# Walking through a nanobody design against a DUF3291 protein

The target is a DUF3291 domain-containing protein from Candidatus Bathyarchaeota archaeon.

Target sequence: MVEARWISFADVEPAREYLALITYLPRKRYWSTFSFIRQSNAVQKQLKGSRGLIGYSLRAQLLGKKAWTVSVWEDERALIEFVGKSPHVDTMKNVGLGAERKFVRWKLLGSDIPPKWEDALAHLS

Starting nanobody, numbered sequentially along the chain: QVQLVESGGGLVQAGGSLRLSCAASGFTDDNELYYWYRQAPGKEREWVAAISYTGGTTEYADSVKGRFTISRDNAKNTVYLQMNSLKPEDTAVYYCYVFSSRGYWGQGTQVTVSA

Here is the predicted structure of the unmutated complex.
């Protein structure tokens, strides 16, 4: 497993509720360190400047085909806007890639941000 | 099995109105997000409007804000796009998109706005 460090864009209030999203990103080819860095840069470009983004991280199976993103949003409105504008949410077709991707959302308190990867991944099972 | 069927497209004069429908079936989760997208000839598909499963949260692209209204009929599992004050630049194929555990697209419905 390789993972990027949590990148924070905003302060959190410990008792305030936030909205997390985990996205499962299966790949046809194995992940390498090189392909992970490329994908990290692509995801960062997609997320940069998004309204209401609190923070995010990425994780992949080195020499495997699985990867995930976890992001935390101020509220549902911010998440809705991000999904609508984001190219990583297969907006062109639901053929193949769209059918394999999984998305799960859950609520968490500011005191639980950044979410632990083991907790975030448990939402996909 | 998930199905999305758009309807309500057609030809309308500028300043007119149309109401699009997206009948959604086969979803088992109660956390879907519903979107309308559109694609004009030679352009990339763009987001237009979104509504949460509960209908409690709506969002619009700046280009349609104040003219278009997204809504959902819970009993019919149908999402609507009310399009008012239509302009020629609103001419496009309009697509329903559902974001749930996966992303799902409809086949699209044509809207043509004449000058």

All structures and changes in binding below are computational predictions, unconfirmed by measurement.

## Step 1

Mutating the binder from Y to N at position 35 and E to Q at position 59 gives a design far inferior to the start by the score. Y35, in CDR1, hydrogen-bonds to the backbone of target I80 and rests against a helix at I80, V83 and G84. E59, in CDR2, forms a salt bridge with target R77. The variant cannot be placed reliably, and losing either the ring or the charge could be responsible. The start remains the incumbent.

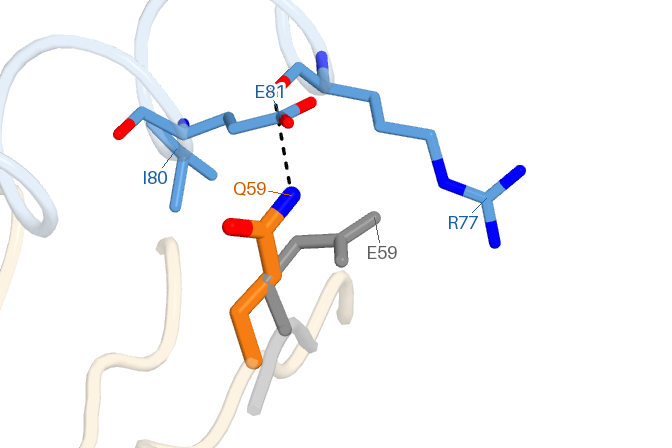
E to Q at binder position 59, with the old side chain gray, the new one orange and target R77, I80 and E81 blue. Each close-up shows one of several predicted models, with close polar atoms joined by dashes; some don't hold up in repeat predictions, and the text doesn't count them.

## Step 2

In CDR3, S to I at position 100 and R to G at position 102 prove inferior by the score. Position 100 only grazes target F103 with either side chain. Glycine gives up the arginine's hydrogen bond to the backbone of target A99 and may also loosen the loop.

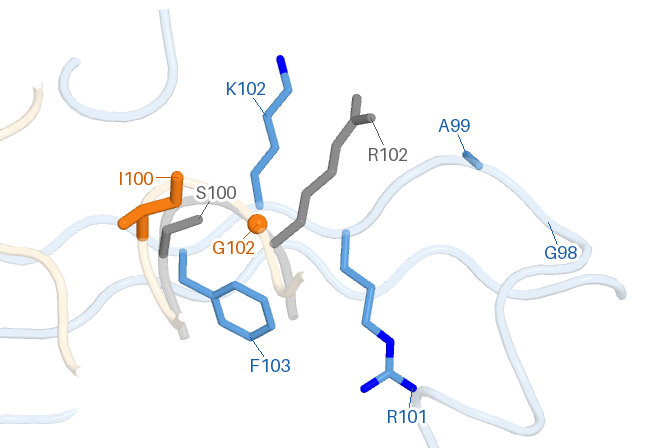
S to I at position 100 and R to G at position 102, near target A99, R101 and F103.

## Step 3

This step combines L to A at position 33, E to L at position 59 and S to Y at position 100. By the score, it is inferior. In CDR1, A33 still touches target I80 but no longer reaches R105. Binder L59 trades its salt bridge for packing that extends to target E81, while Y100 finds no lasting partner. Either lost interaction could matter.

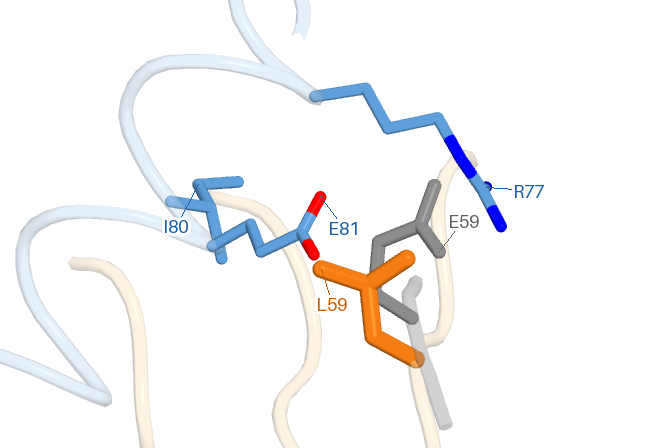
E to L at position 59, beside target R77, I80 and E81.

## Step 4

L to P at position 33, S to Y at position 101 and Y to E at position 104 are together inferior by the score. Binder Y101 gains contacts with target K102, V104 and the L124 backbone, and position 104 stays unengaged. However, P33 loses target R105 and E59 slips off target I80, which may outweigh those gains.

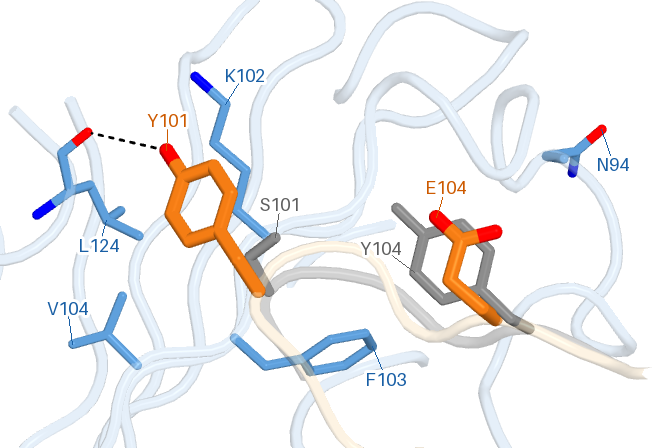
S to Y at position 101 and Y to E at position 104, with target K102, F103, V104 and L124.

## Step 5

With L to V at position 33, S to I at position 100 and G to L at position 103, the design is far inferior by the score. The shorter V33 loses target R105, I100 adds little, and L103 picks up target M92. Binder E59 leaves target I80 and gains a salt bridge to R51. These contacts do not readily explain so large a drop.

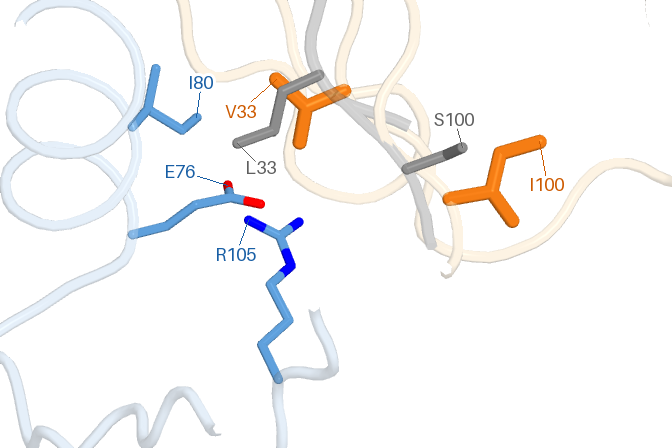
L to V at position 33 and S to I at position 100, with target E76, I80 and R105.

## Step 6

N to D at position 31 and F to M at position 99 leave the score about level, so the incumbent stays. Position 31 bonds to target R105 through its backbone, which aspartate preserves. Methionine, also sizeable and hydrophobic, covers target V83 and F103 as phenylalanine does.

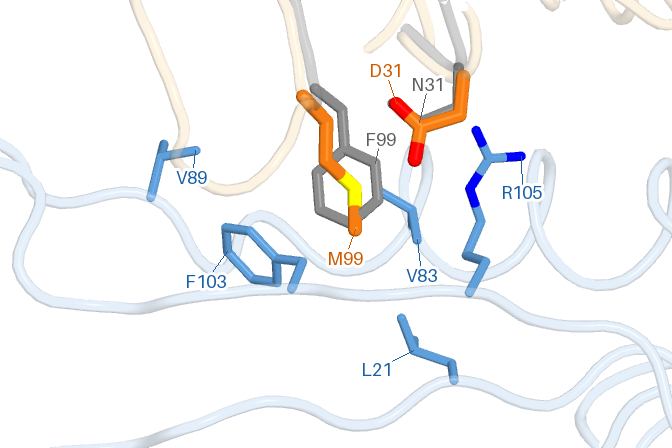
N to D at position 31 and F to M at position 99, near target V83, F103 and R105.

## Step 7

E to L at position 59, F to Y at position 99 and R to K at position 102 roughly tie with the incumbent and are not kept. Binder Y99 preserves the packing against target V83 and F103, and K102 pairs with target E100. The salt bridge from binder E59 therefore appears dispensable, or at least replaceable.

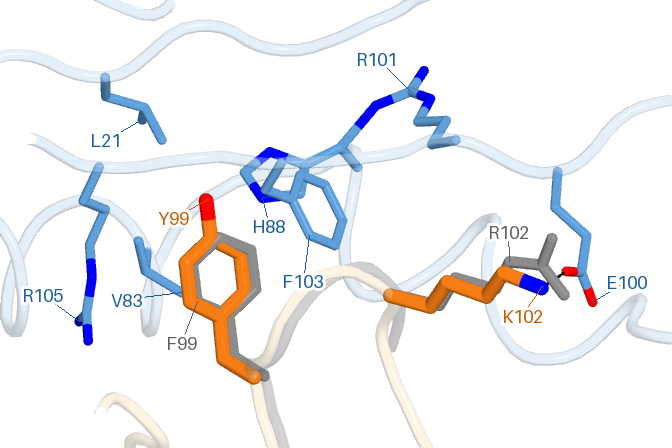
F to Y at position 99 and R to K at position 102, near target V83, E100 and F103.

## Step 8

Next come N to I at position 31 and S to D at position 101, a pair far inferior by the score. The original residues make backbone hydrogen bonds to target R105 and F103, respectively. Such bonds can survive a side-chain swap, and with no dependable model of the variant, the cause is unclear.

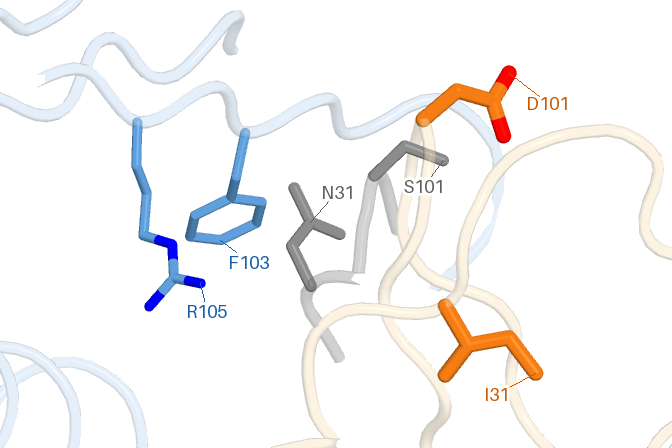
N to I at position 31 and S to D at position 101, beside target F103 and R105.

## Step 9

F to V at position 99 with S to D at position 101 is inferior by the score. Binder D101 keeps the backbone bond to target F103, whereas V99 falls short of target V83. This suggests that position 99 needs reach as well as hydrophobicity.

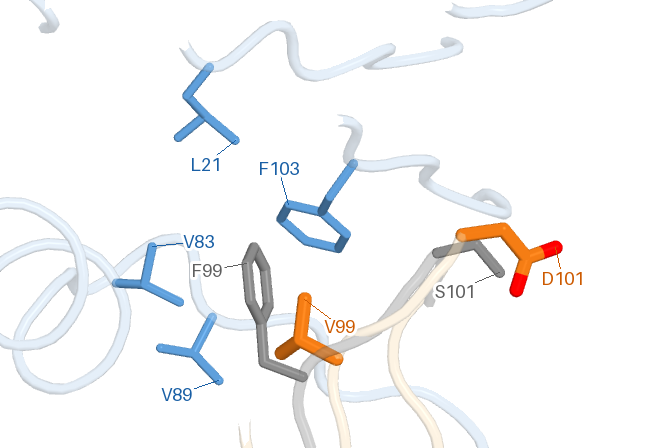
F to V at position 99 and S to D at position 101, near target V83 and F103.

## Step 10

The mutations are Y to I at position 35, S to H at position 100 and S to G at position 101. The result is far inferior by the score, and its placement is uncertain. Isoleucine lacks the tyrosine hydroxyl that can bond to the target helix, a plausible cause, though the CDR3 mutations may contribute.

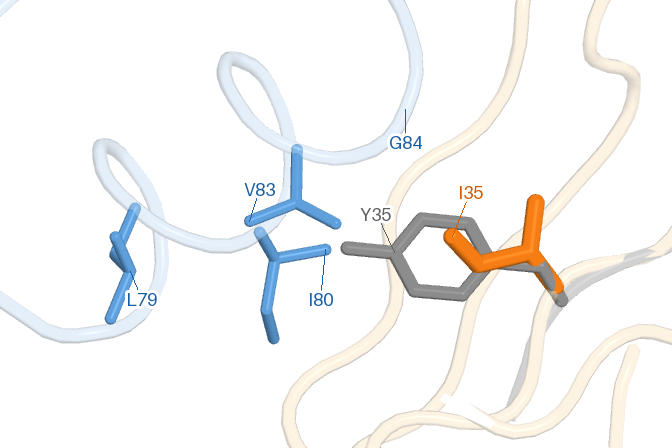
Y to I at position 35, overlaid on the earlier pose beside target I80, V83 and G84.

## Step 11

G to F at position 55 and G to D at position 103 are superior by the score, and this design becomes the incumbent. Neither glycine offered much contact. Now F55, in CDR2, lies against target L19, E76 and K107, while binder D103 forms a salt bridge with R101 in a target loop.

The pose also shifts. Binder S52 bonds to target E76, binder F99 and S100 engage target R101, and binder S101 loses its backbone bond. New packing, charge pairing and repositioning may all help.

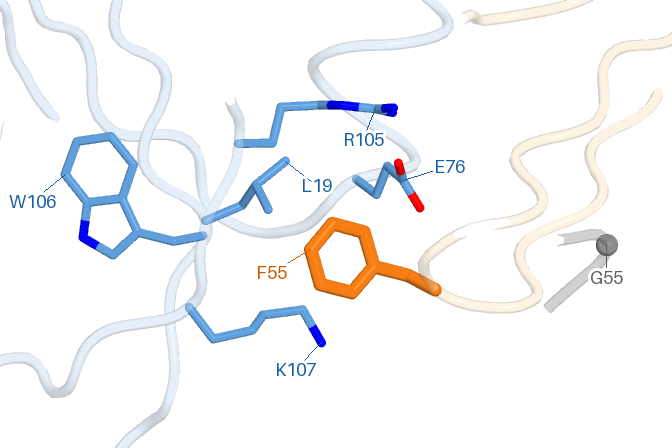
G to F at position 55 near target L19, E76 and K107, with the old binder overlaid on the new pose.

## Step 12

L to W at position 33, T to I at position 58 and S to A at position 100 yield a design superior to that incumbent by the score. All are carried forward. W33 keeps target I80 and R105, extends to L19, E76 and L79, and hydrogen-bonds to E76. Its broad indole ring, with an NH donor, seems well suited to spanning helix and strands.

Binder I58 makes no steady contact, and A100 loses the backbone bond to target R101, so tryptophan is the likeliest contributor, although it is not tested alone. Meanwhile, binder F99 exchanges target R101 for L21 and R105, and F55 largely withdraws.

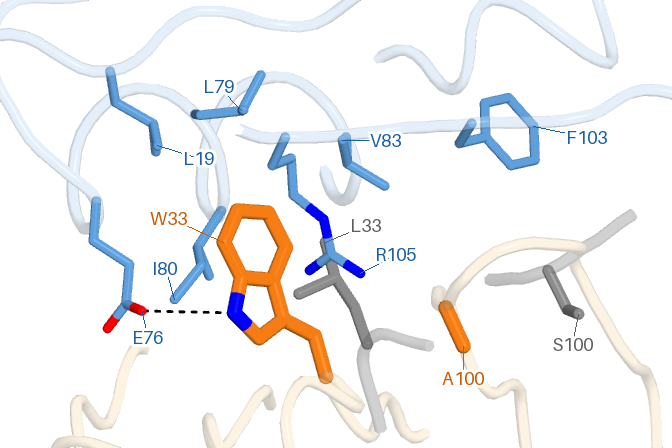
L to W at position 33 and S to A at position 100, with target L19, E76, L79, I80 and R105.

## Step 13

N to D at position 31, R to H at position 102 and D to Y at position 103 score about the same as the incumbent and are set aside. The CDR3 salt bridges to target E100 and R101 disappear. In apparent compensation, binder D31 pairs with target R105, and Y103 spreads over target H88, G98, R101 and F103.

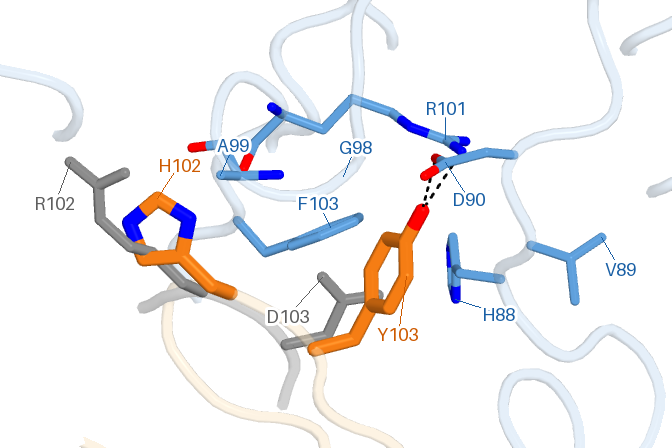
R to H at position 102 and D to Y at position 103, near target H88, G98, R101 and F103.

## Step 14

F to W at position 55 and F to G at position 99 make the design far inferior by the score. No reliable complex emerges. Binder F55 is by now peripheral, whereas F99 sits among target L21, V83, F103 and R105, so emptying that site is the more probable cause.

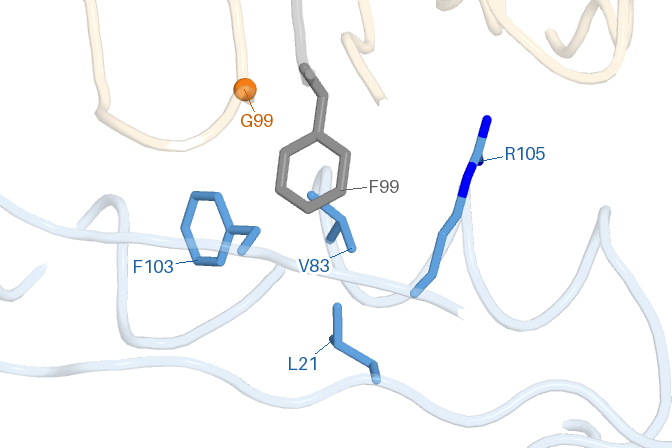
F to G at position 99, among target L21, V83, F103 and R105.

## Step 15

Combining Y to W at position 35, T to L at position 57 and F to M at position 99 is far inferior by the score. W35 keeps its hydrogen bond but loses target G84, L57 cannot replace threonine's hydrogen bond to target E76, and M99 loses target L21. Methionine was tolerated in step 6, but that was before the pose shifted, so any of these may matter.

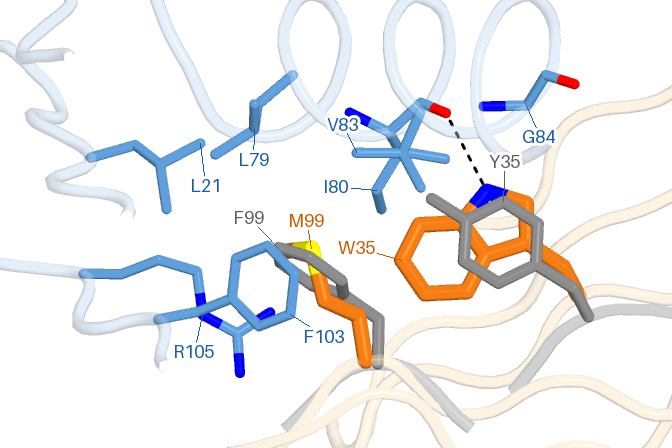
Y to W at position 35 and F to M at position 99, with target L21, I80, V83, G84 and F103.

## Step 16

W to V at position 33 and D to E at position 103 come out inferior by the score. Binder E103 preserves aspartate's contacts, but V33 retains only target I80. The missing ring probably matters, although binder R102 also loses its salt bridge to target E100.

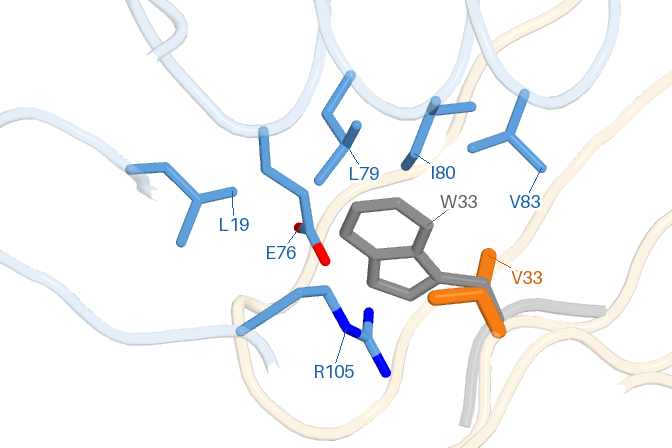
W to V at position 33, near target L19, E76, L79, I80 and R105.

## Step 17

Here W to Y at position 33 accompanies D to Q at position 103, and the variant is inferior by the score. Tyrosine reproduces much of tryptophan's role, including the bond to target E76, but misses L19. Neutral glutamine forfeits the salt bridge to target R101. The two costs cannot be separated.

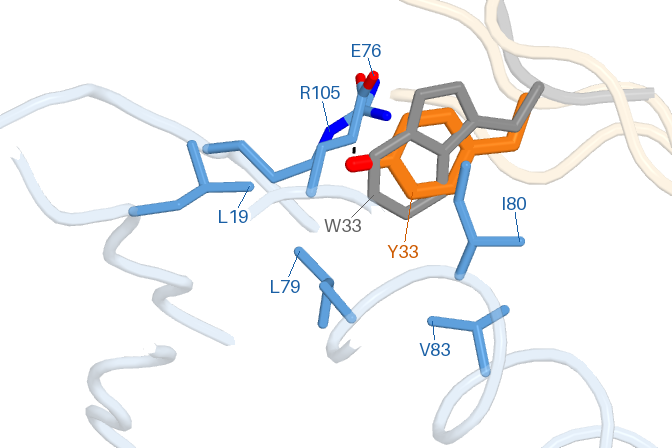
W to Y at position 33, near target L19, E76, L79, I80 and R105.

## Step 18

T to Y at position 57, F to N at position 99 and A to D at position 100 are far inferior by the score. The variant has no trustworthy pose. Asparagine is probably too small and polar for the site around target L21, V83 and F103, and tyrosine may crowd the helix where threonine fits.

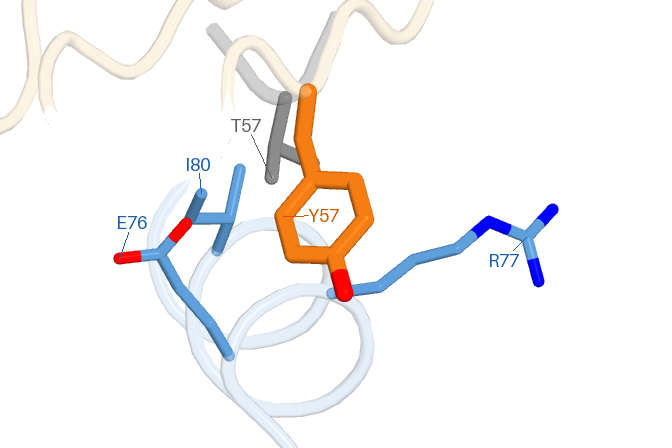
T to Y at position 57, overlaid on the earlier pose beside target E76, R77 and I80.

## What this target wants from a binder

The best design comes from step 12 and is far superior to the start by the score. It carries W33, F55, I58, A100 and D103, and its interface is predicted with confidence.

Final sequence: QVQLVESGGGLVQAGGSLRLSCAASGFTDDNEWYYWYRQAPGKEREWVAAISYTFGTIEYADSVKGRFTISRDNAKNTVYLQMNSLKPEDTAVYYCYVFASRDYWGQGTQVTVSA

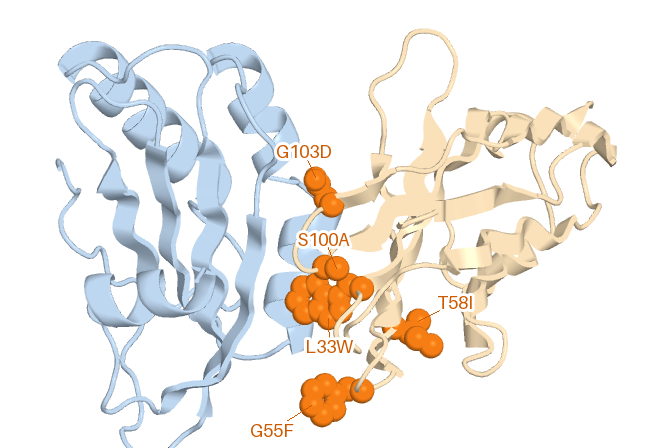
The final complex, with the target pale blue, the binder pale orange and side chains that differ from the start as orange spheres.

The predictions favor aromatic side chains at the center of the binder's interface: tryptophan at 33 to span the target's helix and strands, tyrosine at 35 against target I80 to G84, and phenylalanine at 99 among target L21, V83, F103 and R105. Framework Y37 and W47 also contact the helix, though neither was varied.

Around that center, the favored design offers small hydroxyl side chains at 52 and 57 to target E76, and backbone bonds from 31 and 101 to target R105 and F103. Binder E59, R102 and D103 complement the charges of target R77, E100 and R101, but these pairings appear exchangeable when other contacts compensate.

The predictions argue against shrinking position 33, replacing Y35, or putting a small residue at 99, and more tentatively against bulk at 57. Because every step changes several residues, each preference remains an inference from the overall pattern.